Interviewer: The target is a NETI motif-containing protein, or possibly one domain of it: MSKKNKGKNQGDKLLKKRFTVGDEETLDQCLDRMKREGYTPIRRTEQPIFRETANGPECIGRQCVLEGKLILSKGEQ

The starting binder is a nanobody: QVQLQESGGGLVQPGGSLRLSCAASGFTLLYFYMYWVRQAPEKGLEWVSTISPFGGRTYYKDSVKGRFTVSRDNAKNTLYLQMNSLKPEDAAQYYCAREDLGSHGRYYIAYRGQGTQVTVSS

Backbone model:
């Protein structure tokens, strides 16, 4: 009868989640949103943004993506 | 509020060393690109060094490579610049600075402290 998933249900929250800094959002605001959702940042990357042109895709900027790690409370896994 | 406060400047002889500090408050240093820049009377504002978020990759202006080392202490939320083998051309007001990343992915320096003066003379 013993189960090794004590305290774990649920959530349905991912242990790691990517947060993209939105079009109308600053990095500070994205960090606040991560904290509200229970994630702490562990990695940051910059991804190019492309636009189709007559000469093919052109890079028009970069998008900041933060990887967050779920903050676990006692008894969760 | 984002605040940066530099310290550690002073008068030193050529070939000497100084360690600059930048205490940050209102944000977590680890999550942002951080910069050292300097301003000398004749040259305007000049980039010196960068440290990246998390992994802490470092980048240096060619003229300071091998002499300057940028680092940070995450527990103290403090950025450092170790300056060795100082030359007269290194004399300047030194600032630490934080990036700001706007909603369209535009990257620019938005915050800096009051600066700390480095003077190199024999």
């Amino acid at each position: 009868m013993s189960k090794k998933n004590k305290g774990k249900n649920q959530g349905d929250k991912l242990l790691k989640k990517r947060f993209t800094v939105g079009d109308e959002e600053t990095l500070d605001q994205c960090l606040d949103r991560m904290k509200r959702e229970g994630y702490t940042p562990i990695r940051r990357t910059e991804q190019p943004i492309f636009r189709e042109t007559a000469n093919g895709p052109e890079c028009i900027g970069r998008q900041c993506v933060l990887e967050g790690k779920l903050i676990l409370s006692k008894g969760e896994q | 509020q984002v605040q940066l406060q530099e310290s550690g400047g002073g008068l030193v002889q050529p070939g000497g060393s100084l360690r600059l500090s930048c205490a940050a408050s209102g944000f977590t240093l680890l999550y942002f690109y951080m910069y050292w820049v300097r301003q000398a009377p004749e040259k305007g504002l000049e980039w010196v060094s960068t440290i990246s978020p998390f992994g802490g990759r470092t980048y240096y202006k060619d003229s300071v490579k091998g002499r300057f080392t940028v680092s940070r202490d995450n527990a103290k939320n403090t950025l450092y610049l170790q300056m060795n083998s100082l030359k007269p051309e290194d004399a300047a007001q030194y600032y630490c600075a934080r990036e700001d990343l706007g909603s369209h992915g535009r990257y620019y320096i938005a915050y800096r402290g009051q600066g700390t003066q480095v003077t190199v003379s024999s």

Where do they meet?

Designer: The target offers an acidic stretch around D23, E24 and D28, a hydrophobic patch including L27, L31 and C64, and a strand running through P41 to R44. Numbered sequentially along its chain, the binder puts Y31, F32 and L101 on the patch and F54 along the strand. Its Y33, P53 and E99 surround target R44, while its R98 and S103 meet the acidic stretch. All structures and binding changes here are computed predictions, not measurements.

Interviewer: Each step mutates the working design, meaning the best binder so far. True or false: F54W with L101M strengthens binding.

Designer: False; predicted binding gets weaker. Binder F54 lies along target P41 through R44, and binder L101 touches target L27 and C64. Both replacements stay hydrophobic, so shape may matter, but the variant has no reliable pose to confirm that.

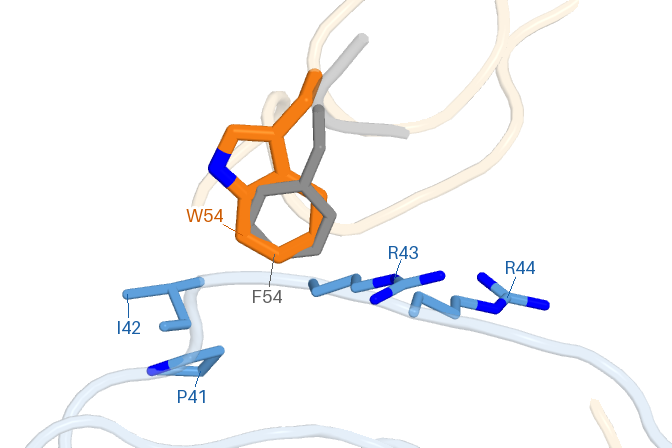
F54W beside target P41 through R44, with the old side chain gray, the new one orange and target residues blue. Only one of the repeated predictions is pictured each time, with dashes for its possible hydrogen bonds; the text goes by what most predictions agree on, which may be fewer bonds.

Interviewer: Would you expect F32E, Y33W and S103V to loosen the binder's hold?

Designer: Yes, the modelled hold loosens. The new contacts are uncertain. Glutamate brings a charge where phenylalanine meets target L27 and L31, tryptophan adds bulk beside target R44, and valine cannot reproduce serine's hydrogen bond to the target's D23 backbone. Any of these could contribute.

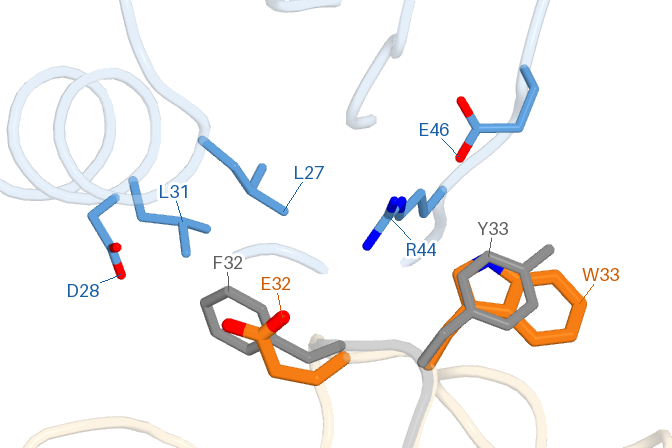
F32E and Y33W overlaid on the earlier pose, near target L27, L31 and R44.

Interviewer: Tell me whether Y31W, F32W and F54M improve affinity.

Designer: No, predicted affinity drops. The original rings cover target L27, L31 and the strand. Larger rings in CDR1, the first binding loop, may crowd the patch, and methionine lacks phenylalanine's flat face, but without a dependable pose this is conjecture.

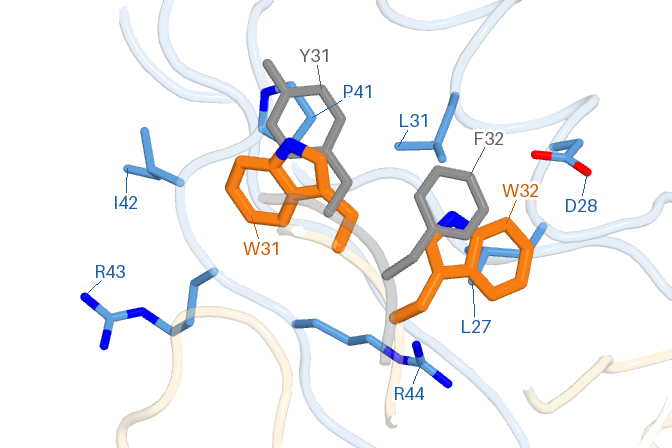
Y31W and F32W near target L27, L31, P41 and R44.

Interviewer: True or false: Y31I with Y33H strengthens binding.

Designer: False; computed binding weakens. Binder Y31 rests on target L31 and P41, and binder Y33 on target R44. Smaller side chains might cover these surfaces less well, though where they settle is unresolved.

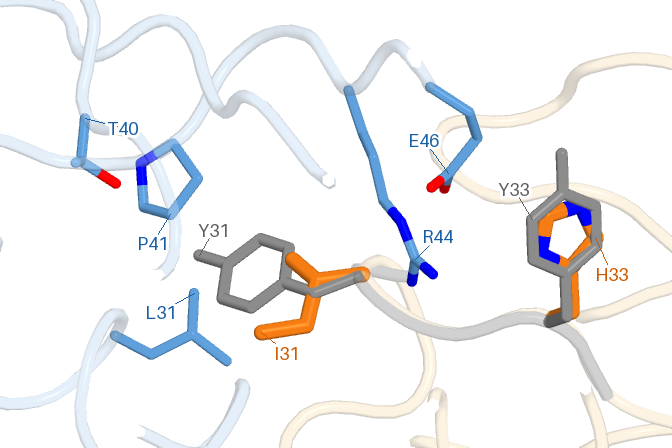
Y31I and Y33H overlaid on the earlier pose, near target L31, P41 and R44.

Interviewer: Would you expect F54V, G105E and Y107F to loosen the hold?

Designer: Yes, it is predicted to loosen. Binder G105 has no stable contact, and Y107 only grazes target R44 and R62. That makes losing the binder's F54 ring from the strand my main suspect, although it isn't isolated and the new geometry is uncertain.

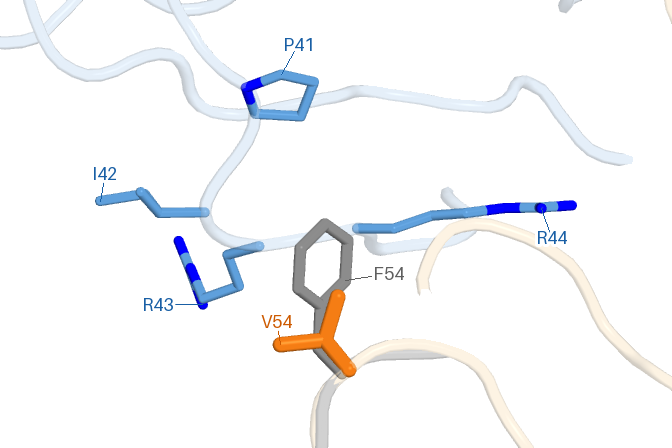
F54V overlaid on the earlier pose, beside target P41 through R44.

Interviewer: Do Y31M and P53Y improve affinity?

Designer: No, modelled affinity falls. Methionine removes the ring against target L31 and P41, while tyrosine replaces a compact, rigid proline against target R44. Either could disturb the fit, but no trustworthy pose emerges.

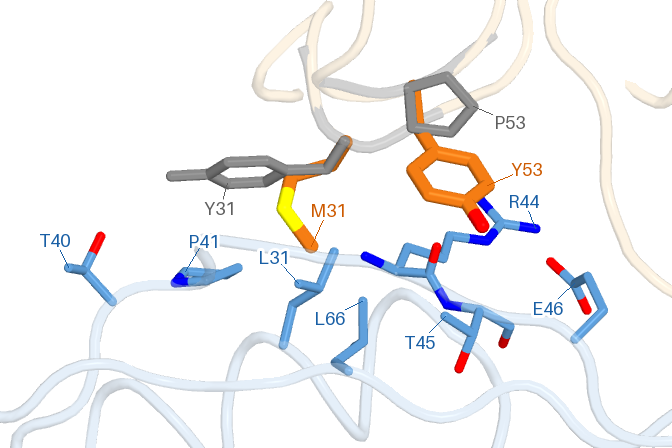
Y31M and P53Y overlaid on the earlier pose, near target L31, P41 and R44.

Interviewer: True or false: F32E, Y33W and E99Y strengthen binding.

Designer: False; predicted binding is weaker, so the starting sequence remains the working design. Two mutations recur from the second step, and tyrosine removes the charge behind binder E99's salt bridge to target R44. That plausibly hurts, though the variant cannot be placed reliably.

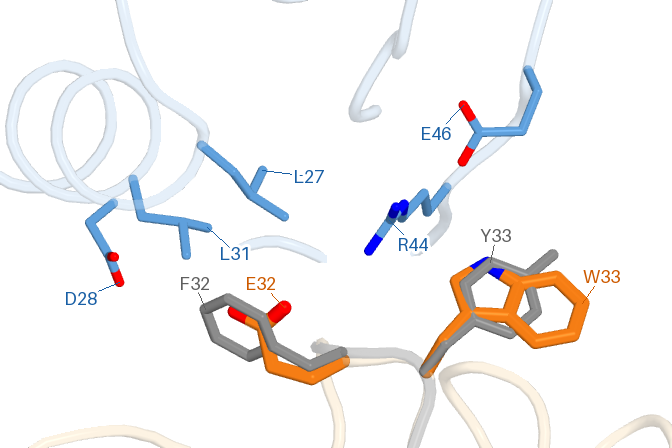
Y33W and F32E overlaid on the earlier pose, near target L27, L31 and R44.

Interviewer: Would you expect G102R, S103G and H104R to loosen the hold?

Designer: No, the predicted hold tightens greatly, and all three enter the working design. In the binder's CDR3 loop, G102 and H104 only brush the target. Now R102 lies against target T26, and R104 forms a salt bridge with target D23 and touches target I49. Binder G103 trades serine's contacts with target D23 and E24 for a hydrogen bond between its own backbone and that of target E25.

Elsewhere, binder F32 gains target D28 and binder L101 gains target V21, though binder R106 approaches the similarly charged target R44. I infer that arginines suit this acidic region and glycine lets the backbone settle closer, but the credit belongs to the group.

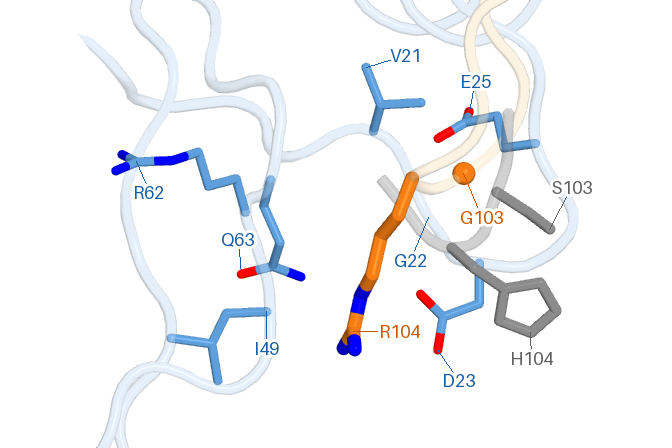
S103G and H104R near target D23, E25 and I49.

Interviewer: Tell me whether F32Y, P53N and G103L improve affinity.

Designer: No, computed affinity drops sharply. Tyrosine adds a hydroxyl by the target's L27 and L31, asparagine removes proline's rigidity by target R44, and leucine may obstruct the backbone bond to target E25. With the pose unresolved, these remain possibilities.

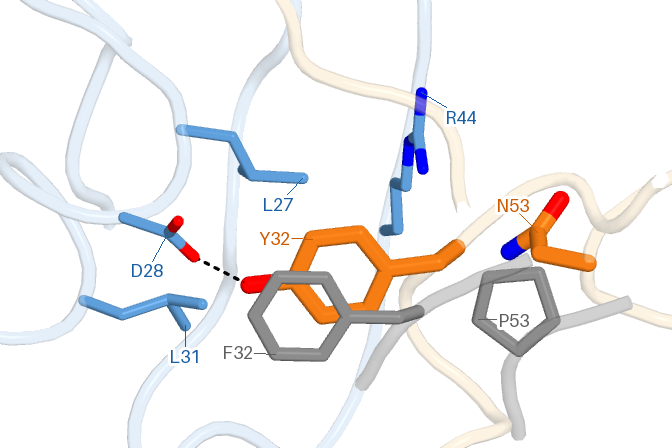
F32Y and P53N near target L27, D28, L31 and R44.

Interviewer: True or false: E99D, R102K and R106K strengthen binding.

Designer: False; modelled binding weakens although every charge is preserved. Binder D99 still pairs with target R44, and K102 touches target E24 and T26. But K106 loses arginine's salt bridge to target E46, which binder Y107 now touches, and binder F32 leaves target D28. Side-chain reach and shape seem to matter alongside charge.

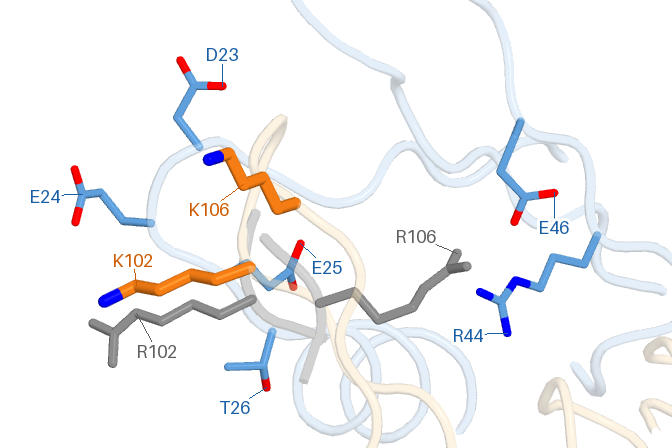
R102K and R106K with target E24, T26, R44 and E46.

Interviewer: Would you expect F32M and Y33F to loosen the hold?

Designer: Yes, it loosens in the prediction. Binder M32 keeps target L27 but loses the target's D28 and L31, while binder F33 still rests on target R44. Reduced coverage of the patch is the likelier cause, though tyrosine's missing hydroxyl could matter too.

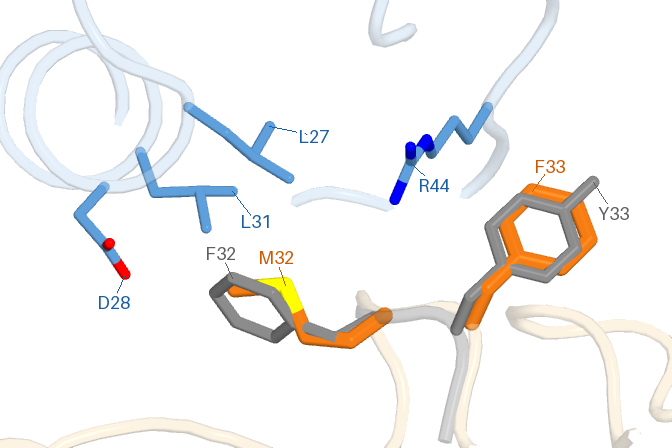
F32M and Y33F near target L27, D28, L31 and R44.

Interviewer: Do T28I, D100N and G103S improve affinity?

Designer: No, predicted affinity falls steeply, and no reliable pose remains. Binder T28 has no lasting contact, and neutralizing binder D100 should ease repulsion from target D28. Restoring serine may upset the backbone bond to target E25, or the binder's D100 may help shape its loop.

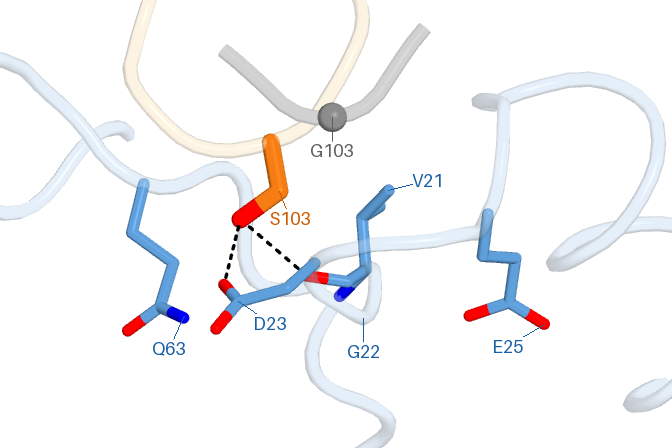
G103S near target G22, D23 and E25.

Interviewer: True or false: L101Y, G103R and R104N strengthen binding.

Designer: False; binding is expected to weaken. Binder Y101 still touches target V21, L27 and C64, gaining a hydrogen bond to the C64 backbone but losing the backbone bond to L27. Binder R103 touches target D23 but gives up the bond to target E25, and binder N104 loses target D23 and I49. The losses apparently outweigh the gains.

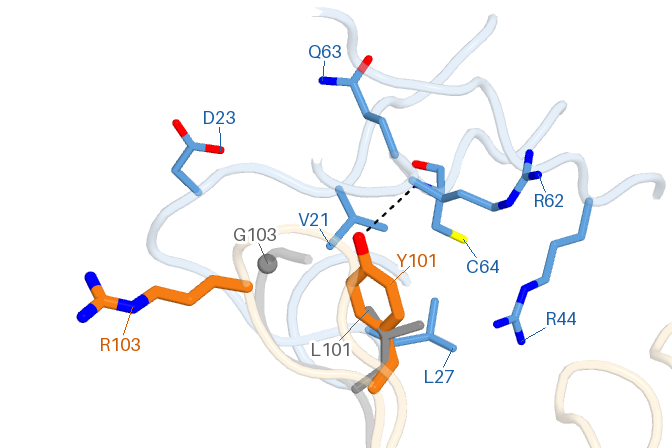
L101Y and G103R near target V21, D23, L27 and C64.

Interviewer: Would you expect G55E and R57T to loosen the hold?

Designer: No, the modelled hold tightens, and both join the working design. Neither CDR2 position makes a stable target contact before or after, so contacts don't explain it. A more negative loop might suit the target's nearby R43, but that is inference.

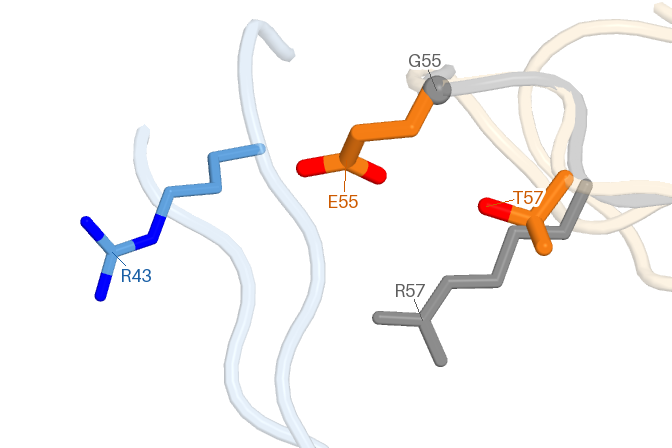
G55E and R57T with target R43.

Interviewer: Tell me whether Y33E with R106G improves affinity.

Designer: No, computed affinity drops a long way. Binder E33 only skims target R44, where tyrosine lies against it, and binder G106 loses the salt bridge to target E46. Offering target R44 an opposite charge and removing a like one apparently cannot repay those losses.

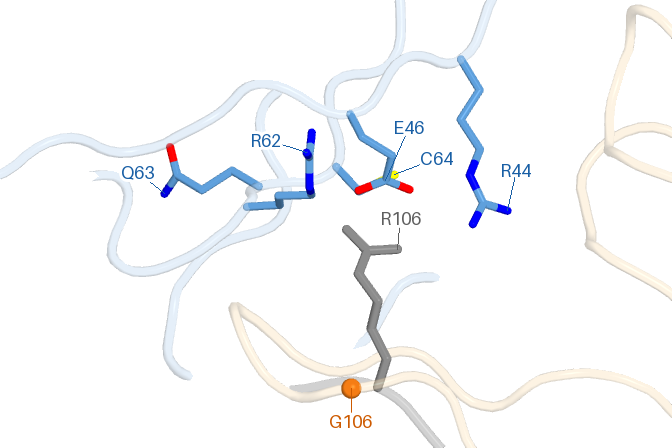
R106G near target R44, E46 and R62.

Interviewer: True or false: P53D with R106M strengthens binding.

Designer: False; predicted binding is much weaker. Aspartate replaces the proline against target R44, and uncharged methionine cannot form a salt bridge with target E46. Either could be costly, but the new arrangement is uncertain.

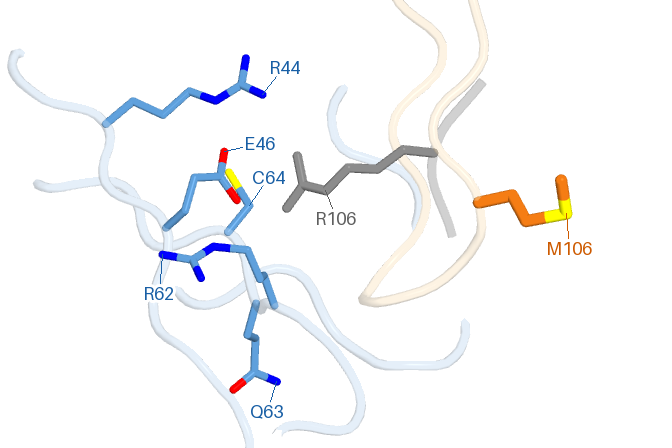
R106M overlaid on the earlier pose, near target R44, E46 and R62.

Interviewer: Would you expect F54L and R102E to loosen the hold?

Designer: Yes, the computed hold loosens greatly. Leucine removes the ring along the target's strand, and glutamate replaces the arginine on target T26, putting negative charge near an acidic stretch. Poorer packing and repulsion are both plausible, with no credible pose to separate them.

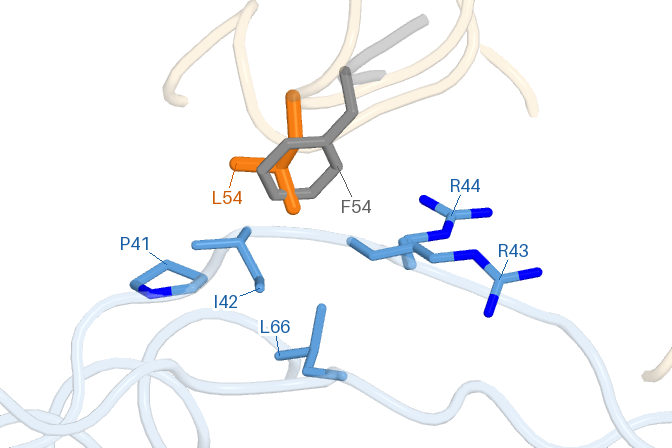
F54L beside target P41 through R44 and L66.

Interviewer: Do G105R, Y107E and Y108P improve affinity?

Designer: Yes, predicted affinity improves, and the working design takes all three. Neither the old nor the new residues touch the target consistently, so the contacts offer no explanation. Proline might stiffen CDR3 in a useful shape, but its effect isn't isolated.

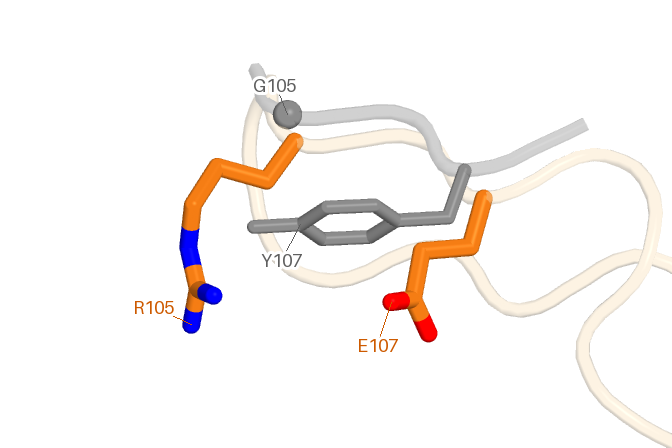
G105R and Y107E, with no target residue near enough to draw.

Interviewer: True or false: P53T, L101V and R102Y strengthen binding.

Designer: False; modelled binding is essentially unchanged, and the working design stays as it is. Binder T53 still touches target R44. Binder V101 loses target V21 and C64 but keeps its packing and backbone bond with target L27. Binder Y102 gives up a hydrogen bond to the target's E24 backbone and lies across E24, E25 and T26. The changes may each be mild, or may offset one another.

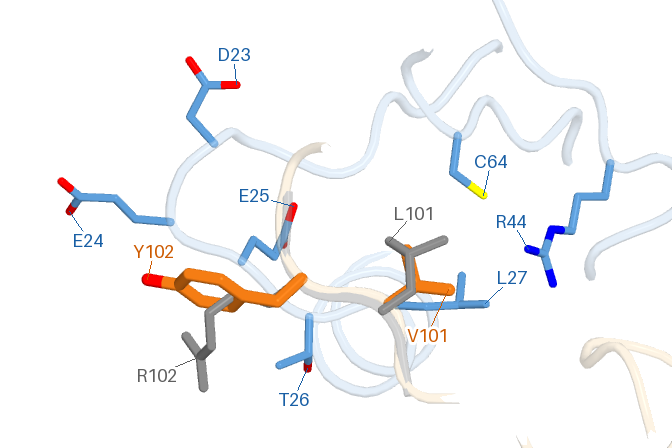
L101V and R102Y near target E24 through L27 and C64.

Interviewer: Which design comes out best overall?

Designer: The one carrying G55E, R57T, G102R, S103G, H104R, G105R, Y107E and Y108P, predicted to bind far better than the start: QVQLQESGGGLVQPGGSLRLSCAASGFTLLYFYMYWVRQAPEKGLEWVSTISPFEGTTYYKDSVKGRFTVSRDNAKNTLYLQMNSLKPEDAAQYYCAREDLRGRRREPIAYRGQGTQVTVSS

Its interface is modelled with confidence. Binder R104 still touches target I49 there, although its salt bridge to target D23 no longer appears.

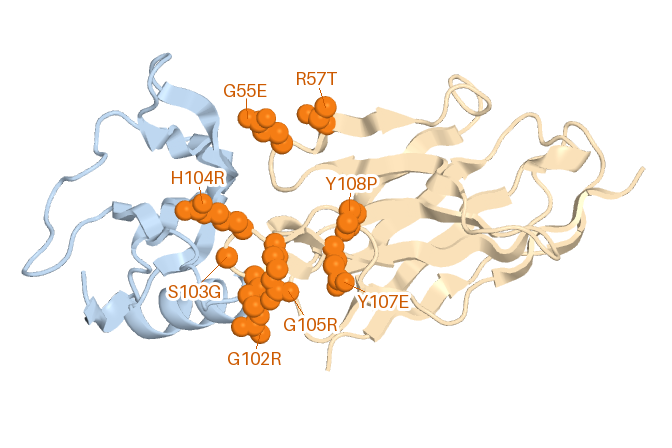
The final complex, with the target pale blue, the binder pale orange and side chains that differ from the start as orange spheres.

Interviewer: What does this target want from a binder?

Designer: The predictions favor keeping the binder's aromatic Y31 and F32 on the hydrophobic patch, Y33 against target R44, and F54 along the strand. They also favor retaining salt bridges from binder R98, E99 and R106 to target D28, R44 and E46, respectively, though R98 is never varied.

Along the acidic stretch, they favor a CDR3 that pairs backbone to backbone with target E25 and L27, using a hydrophobic residue at binder position 101 and glycine at 103, flanked by arginines. Binder positions 53, 101 and 102 show some latitude, accepting threonine, valine and tyrosine together. Loop positions without direct contacts can also improve predicted binding.

They disfavor variants that resize or replace the contact rings, put acids at binder positions 32, 33, 53 or 102, or give up the binder's G103 or R106. Since every step combines mutations, these preferences are firmer for the combinations than for any single residue.